# Case Study: A Nanobody Against a Hyphomonadaceae Cytochrome C

The target is cytochrome C from Hyphomonadaceae.

Target sequence: MDNGMTPAEQVKAREAQFKKMGKAFKTISDQLKASEPDVAAIQAAAASVPVESAGLADWFPAGSGPESGVKTDALPAIWEQPDLFAEKIADFRAASDALATTAEGGDISAIGAAFGTTGGTCKSCHEKFREDD

Starting nanobody, numbered sequentially along the chain: QVQLQESGGGLVEAGGSLRLSCLGSGLDPLFDRMGWFRQAPGKEREFVASIRWLGGRTNYADSVKGRFTISRDNAKNTVYLQMSSLKPEDTAVYYCAGIDLFGEKVWGQGTQVTVSS

Co-folded model of the target and the binder:
Amino acid sequence: MDNGMTPAEQVKAREAQFKKMGKAFKTISDQLKASEPDVAAIQAAAASVPVESAGLADWFPAGSGPESGVKTDALPAIWEQPDLFAEKIADFRAASDALATTAEGGDISAIGAAFGTTGGTCKSCHEKFREDD
Amino acid sequence: QVQLQESGGGLVEAGGSLRLSCLGSGLDPLFDRMGWFRQAPGKEREFVASIRWLGGRTNYADSVKGRFTISRDNAKNTVYLQMSSLKPEDTAVYYCAGIDLFGEKVWGQGTQVTVSS
């Protein structure tokens, strides 16, 4: 993120990025449940996640948390425990890369397993770093 | 194909207690937490409590803090809402919800809780 942005702009920008990833994940989830999955749609969605999340570590600049007064689900722990946050990001990025690679093979069962692993990394990060509701 | 089935509702006197259960099945990888919502006649559905499936962190509406406790049993795929010190204003249909990473919800069919004075 640009260091010249206000906290409100920084929060809005990262929420937009998470929305993009959410659409990709929703596409994969819906197709994995379908009686005739659209493998090309899964492959495209899975390939987009590593690209869309490349800057993930930069989406949380100092001063963009709840202390700014801007409404955000980001918890102060992000800035209080930066090494743990970086570890969760690395876990997610490794899992999403593996999902994209696995999806290239077109094996729905293998894709489902890789998707589950990727979802687990999201949940692990959110347990420590994201406010509910 | 997430399916949620609530149970445990009923009629209870003010000051009493009730325990609601929600059995979940078909959990998908996006599934993040479970929660309870309630809807009184003529009102919009409102948040009551939630619990993260991983790690178990809980969240409560201010109106129920200290009186309601959400918990889970991973082995049974079940979430509970222990309600105590019940008041007539707690009367509502209580809905279990499965909540994904992006806030989208899957709903159960609801269970009626009626608190008499």

Every structure, contact and outcome described here was computed by a model; none was measured in an experiment.

## Step 1: F102L

The mutation F102L, in the binder's CDR3, was predicted to bind far more tightly than the starting design, and it became the parent sequence. The starting design had no reliably placed interface, so what F102 did there cannot be said. In the new model, L102 nestled against target residues G22 and K26. A plausible reason is size: leucine keeps the greasy character of phenylalanine but is smaller, which may suit this patch better.

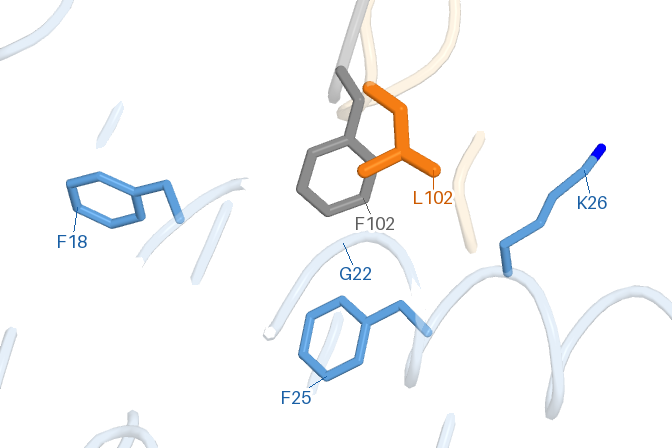
F102L in close-up, with the old side chain in gray, the new one in orange and target residues F18, G22, F25 and K26 in blue. Here and below, any dashes link polar atoms that lie close in one sampled model; the description keeps to bonds found in a majority of the models.

## Step 2: D32E and E104D

The paired mutations D32E in CDR1 and E104D in CDR3 came out ahead in the prediction and were carried forward together. D32 had only grazed the target's K123, whereas E32 lay against K123 and H126 and hydrogen-bonded to H126. At position 104 the salt bridge to the target's K26 survived the swap of one acid for another. Elsewhere, the binder's L30 and D100 both gained contact with K26, while R57 lost a hydrogen bond with E127. Glutamate's longer side chain probably helped at position 32, but the two mutations were not separated.

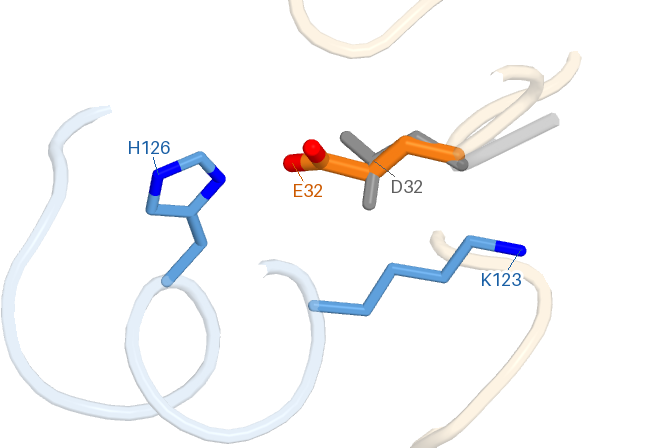
D32E in close-up, with target residues K123 and H126.

## Step 3: E32D and L102F

Together, E32D and L102F were predicted to be strongly deleterious, so the parent sequence stayed as it was. D32 fell back to a slight touch on K123 and lost H126. F102 exchanged contact with the target's K26 for contact with F25, while still touching G22. New contacts did form, including a salt bridge from the binder's R52 to E127, but they did not rescue the prediction. The likely reasons are a shorter acid at 32 and a bulkier ring at 102, in shares this pair cannot reveal.

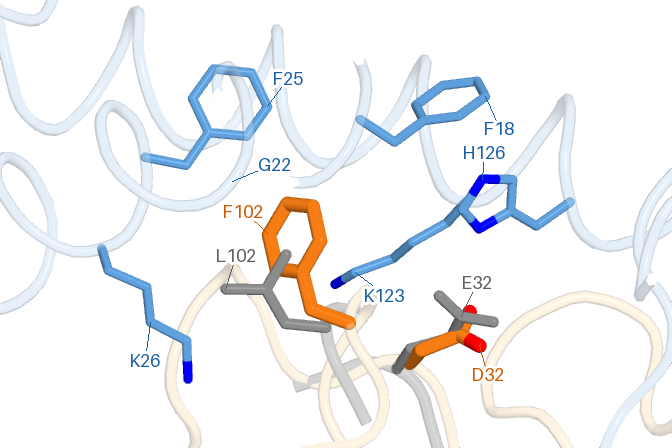
L102F and E32D in close-up, with target residues F18, G22, F25, K26, K123 and H126.

## Step 4: E32I

E32I, tested alone, was predicted to bind far more weakly than the parent sequence and was not kept. E32 had touched K123 and H126 on the target and hydrogen-bonded to H126; I32 kept only the contact with K123. The binder's R33 and N59 picked up polar contacts with D132, yet the variant still fell well behind. Isoleucine has neither charge nor hydrogen-bonding groups in its side chain, which probably explains much of the loss.

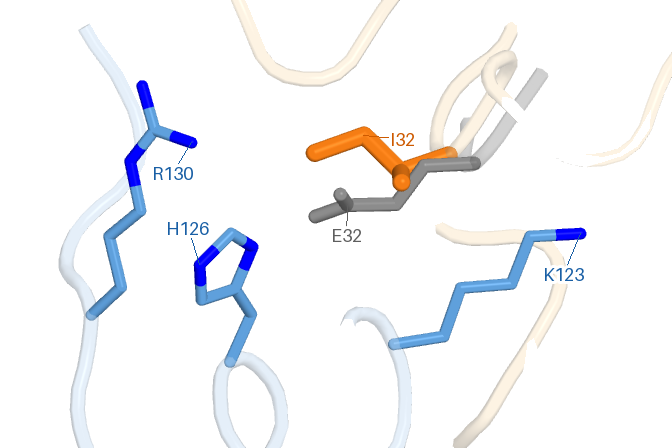
E32I in close-up, with target residues K123, H126 and R130.

## Step 5: E32D and R57K

The pair E32D and R57K came out behind in the prediction, and the parent sequence was retained. D32 now formed a salt bridge with the target's R130, but it also sat near D132, a like charge, and no longer reached H126. In CDR2, R57 had hydrogen-bonded to the backbone of E127 and R130 and paired with D132; K57 kept only a salt bridge, now to E131. Lysine preserves the positive charge but has fewer hydrogen-bonding groups than arginine, a probable part of the cost.

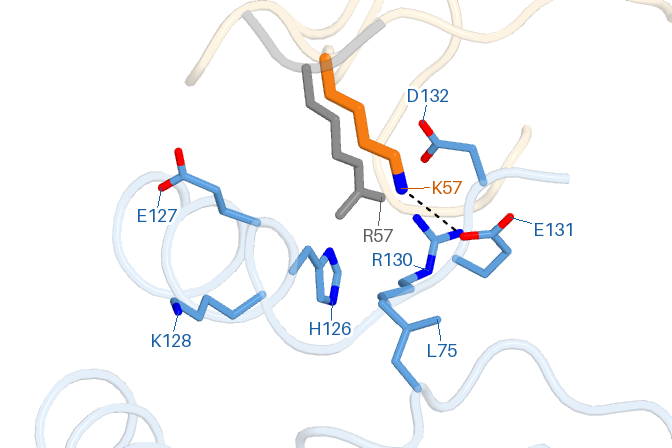
R57K in close-up, with target residues L75, H126, E127, K128, R130, E131 and D132.

## Step 6: S50D

S50D, a single mutation in CDR2, was predicted to be deleterious and was set aside. S50 had made only slight contact with the target's D132. D50 placed a second negative charge close to that residue, and the binder's N59 lost its own contact with D132. Repulsion between like charges is the likely reason.

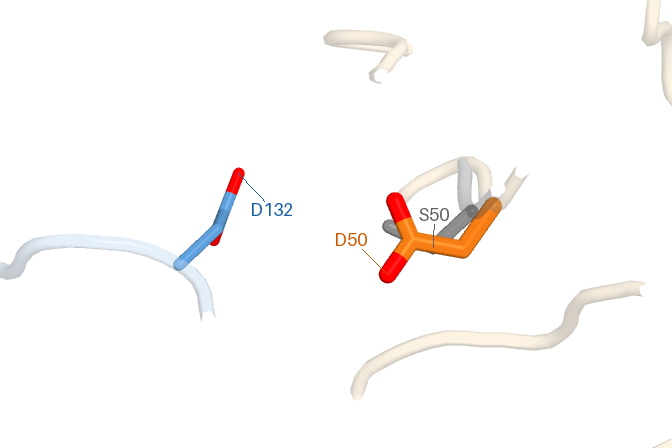
S50D in close-up, with target residue D132.

## Step 7: G55N and L102P

The combination of G55N in CDR2 and L102P in CDR3 was predicted to bind more weakly, leaving the parent sequence unchanged. G55 had offered a backbone hydrogen bond to the target's E127; N55 made a side-chain hydrogen bond and touched the same residue. P102 still met G22 and K26, as L102 had. The binder's R57 lost its hydrogen bond to the backbone of R130, but on the whole these contacts do not clearly explain the result.

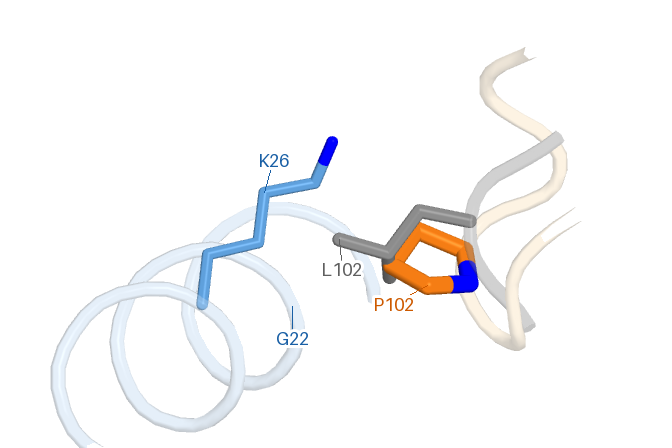
L102P in close-up, with target residues G22 and K26.

## Step 8: L30M and L101G

L30M in CDR1 and L101G in CDR3, made together, were predicted to be deleterious and were not adopted. M30 kept L30's contacts with the target's F25, K26 and F115 but lost S29. G101 kept the backbone hydrogen bond to R130, while the contact L101 had made with C122 disappeared. Since glycine has no side chain to fill that space, the change at 101 may have contributed, though the pair was not separated.

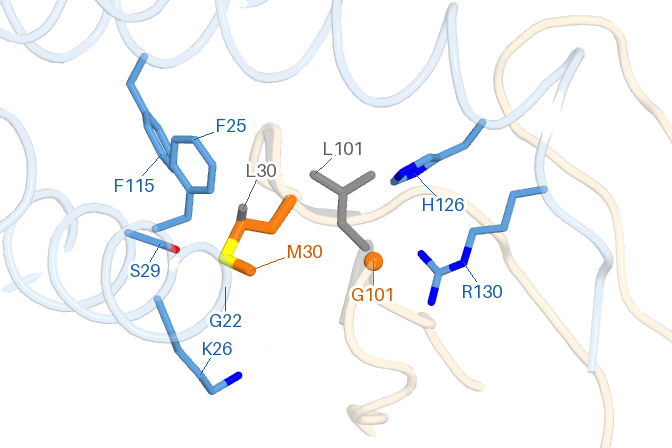
L30M and L101G in close-up, with target residues G22, F25, K26, S29, F115, H126 and R130.

## Step 9: D28N and L30Y

D28N and L30Y, both in CDR1, were together predicted to bind far more weakly, and the parent sequence stood. In the parent, D28 hydrogen-bonded to the target's S29 and formed a salt bridge with K33, while L30 lay among F25, K26, S29 and F115. The model did not settle on an interface for the variant, so its new contacts cannot be read. Asparagine cannot supply the charge that paired with K33, which may be one cause.

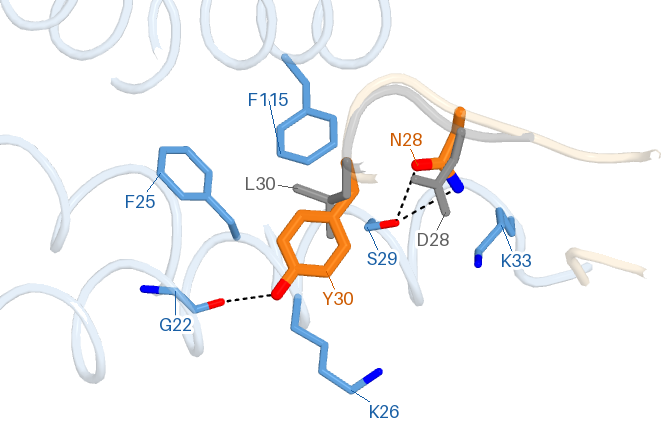
L30Y and D28N in close-up, with target residues G22, F25, K26, S29, K33 and F115.

## Step 10: L30D and R57M

The pair L30D and R57M also came out far behind in the prediction and was dropped. L30 had sat against F25, K26, S29 and F115 of the target, and R57 had bonded to the backbone of E127 and R130 and to D132. Again the variant had no dependable modelled interface. Aspartate would put a charge where a greasy side chain had been, and methionine would remove one that had paired with D132; either or both could account for the loss.

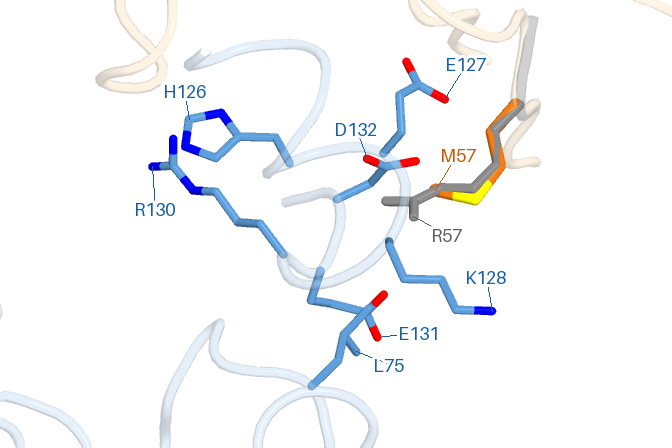
R57M in close-up, the variant laid onto the earlier design's pose, with target residues L75, H126, E127, K128, R130, E131 and D132.

## Step 11: L101M and G103R

L101M and G103R, neighbors in CDR3, were predicted to be beneficial as a pair and entered the parent sequence. M101 kept L101's contact with the target's C122 and its backbone hydrogen bond to R130, and added H126. G103 had made no consistent contact; R103 formed salt bridges with D73 and D133 and hydrogen-bonded to the backbone of E131, despite lying near the like-charged R130. The new positive charge beside acidic residues is a likely source of the gain, though the pair leaves each share open.

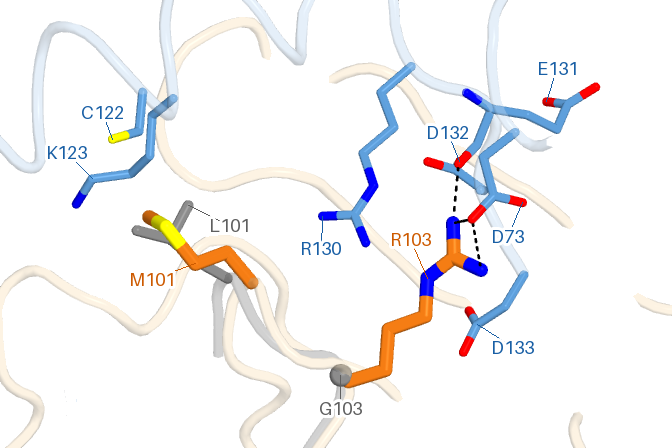
L101M and G103R in close-up, with target residues D73, C122, K123, R130, E131, D132 and D133.

## Step 12: P29D and M101L

P29D in CDR1, combined with M101L, was predicted to be about neutral, and the parent sequence was kept. D29 retained all of P29's contacts: F115, G116 and a backbone hydrogen bond to K123. L101 stayed against C122 but touched K123 instead of H126. Around them, E32 lost its salt bridge with the target's R130 while R52 regained H126. Leucine and methionine are both greasy and similar in size, which fits the small effect.

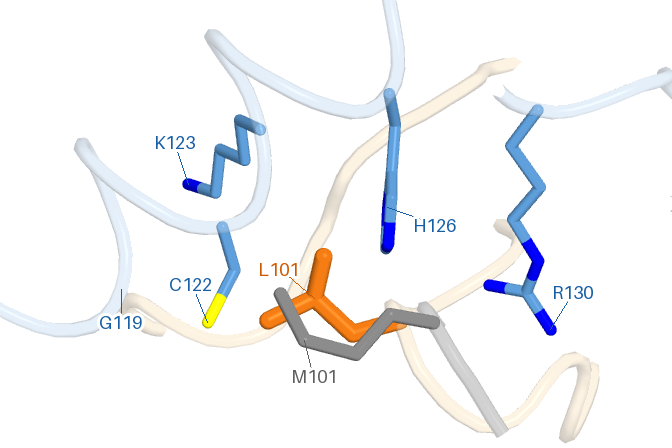
M101L in close-up, with target residues G119, C122, K123, H126 and R130.

## Step 13: R57Y and M101Y

R57Y and M101Y together were predicted to be strongly deleterious, so neither was carried forward. Y57 hardly met D132, where R57 had held a salt bridge along with its hydrogen bonds to the backbone of E127 and R130. Y101 gained contacts with the target's G22 and F25 but lost C122. Tyrosine carries no positive charge to pair with D132, a probable reason for part of the drop.

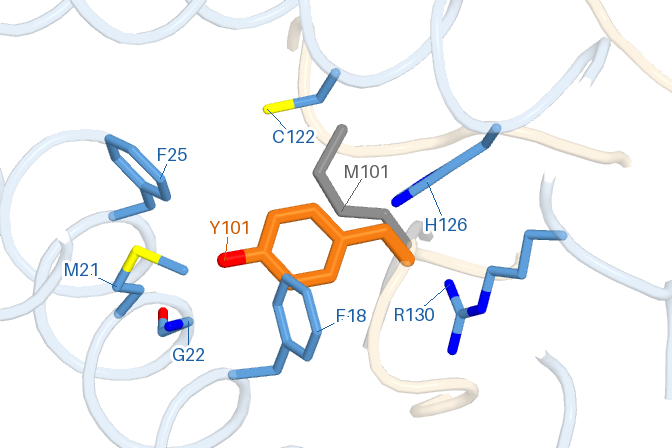
M101Y in close-up, with target residues F18, M21, G22, F25, C122, H126 and R130.

## Step 14: L30F and S50T

The pair L30F and S50T left the prediction essentially level with the parent sequence, which remained in place. F30 kept L30's contacts with F25, K26 and S29 on the target, exchanging F115 for G22. T50 only skimmed D132. The binder's D104 lost its salt bridge with K26, while R52 gained contact with H126. Phenylalanine is greasy like leucine, which may be why the change was tolerated.

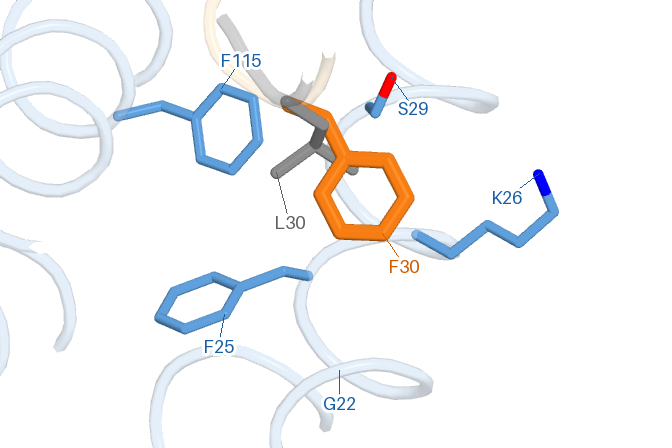
L30F in close-up, with target residues G22, F25, K26, S29 and F115.

## Step 15: F31N and L54I

F31N in CDR1 and L54I in CDR2 were jointly predicted to bind more tightly, and both joined the parent sequence. Position 31 met the target through a backbone hydrogen bond to K123, which N31 preserved. L54 had touched K123, S124 and E127; I54 kept only K123. The binder's R33 gained contact with D132 and R52 with H126, but G55 lost its bond to E127. These mixed changes do not fully explain the improvement.

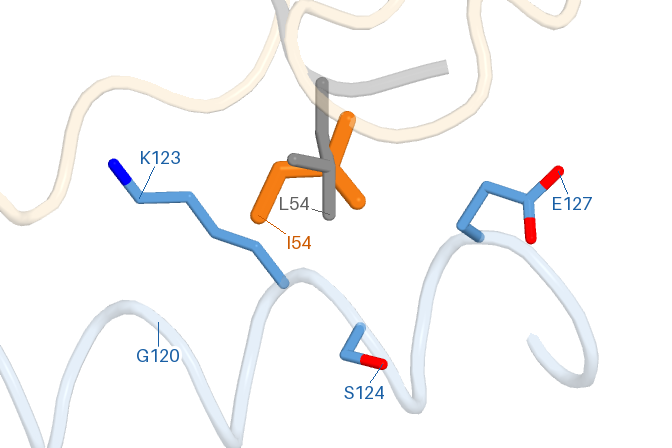
L54I in close-up, with target residues G120, K123, S124 and E127.

## Step 16: R52S and R57K

R52S and R57K, both in CDR2, came out behind in the prediction, and the parent sequence was unchanged. R52 had touched H126 and E127 and formed a salt bridge with D132; S52 managed only a hydrogen bond to E127. K57 held the salt bridge with D132 but lost R57's hydrogen bonds to the backbone of E127 and R130. Serine is short and uncharged, so it probably could not replace what R52 had done.

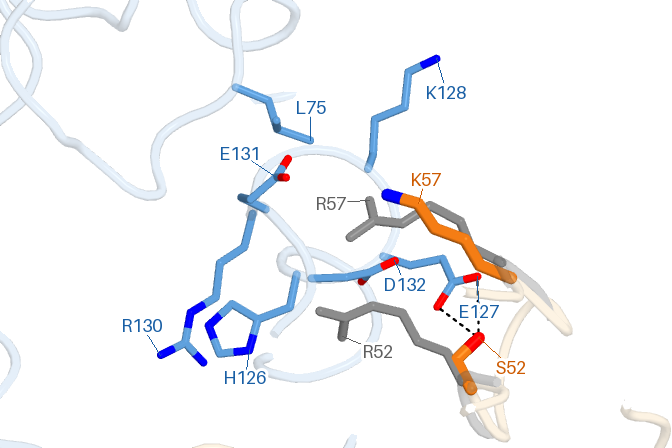
R57K and R52S in close-up, with target residues L75, H126, E127, K128, R130, E131 and D132.

## Step 17: E32M and R57E

E32M with R57E was predicted to bind far more weakly than the parent sequence and was rejected. E32 had hydrogen-bonded to H126 and paired with the target's R130, while R57 had paired with D132. The model gave no trustworthy interface for the variant. Reversing the charge at 57 would set an acid against acidic D132, a likely contributor alongside the loss of E32's charge.

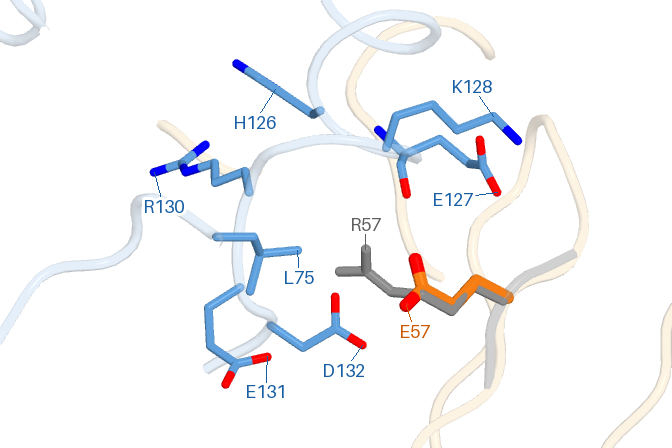
R57E in close-up, the variant laid onto the earlier design's pose, with target residues L75, H126, E127, K128, R130, E131 and D132.

## The Final Design

The best design was the parent sequence from step 15, predicted to bind far more tightly than the starting nanobody. It combines F102L, D32E, E104D, L101M, G103R, F31N and L54I.

Final sequence: QVQLQESGGGLVEAGGSLRLSCLGSGLDPLNERMGWFRQAPGKEREFVASIRWIGGRTNYADSVKGRFTISRDNAKNTVYLQMSSLKPEDTAVYYCAGIDMLRDKVWGQGTQVTVSS

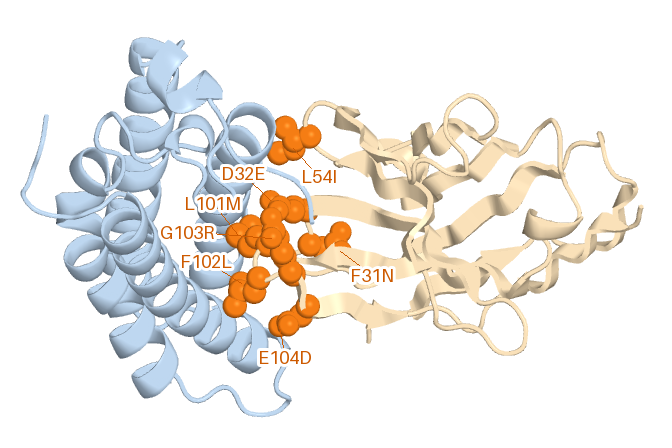
The whole final complex, with the target in pale blue, the binder in pale orange and the side chains that differ from the start as orange spheres.

## What This Target Wants from a Binder

The predictions favor matching charge to charge around a greasy center. Facing the target's D132, D133, D73 and E127, the binder wants arginine at 52, 57 and 103. Every replacement of R57 fell behind, lysine included, though always alongside another mutation. An acid at 50 is best avoided, as S50D showed alone.

Glutamate suits position 32, beside K123, H126 and R130. Isoleucine failed there alone; aspartate and methionine fell behind only in pairs. Acids at 28, 100 and 104 face K33 or K26, and position 104 kept its salt bridge as either acid.

At 30, the predictions favor leucine, with phenylalanine apparently tolerated; tyrosine and aspartate accompanied large losses. Leucine at 102 is well supported over phenylalanine. At 101, methionine or leucine looks suitable, while glycine and tyrosine appeared in weaker pairs. Where mutations traveled together, these preferences remain provisional, and all of them await experiment.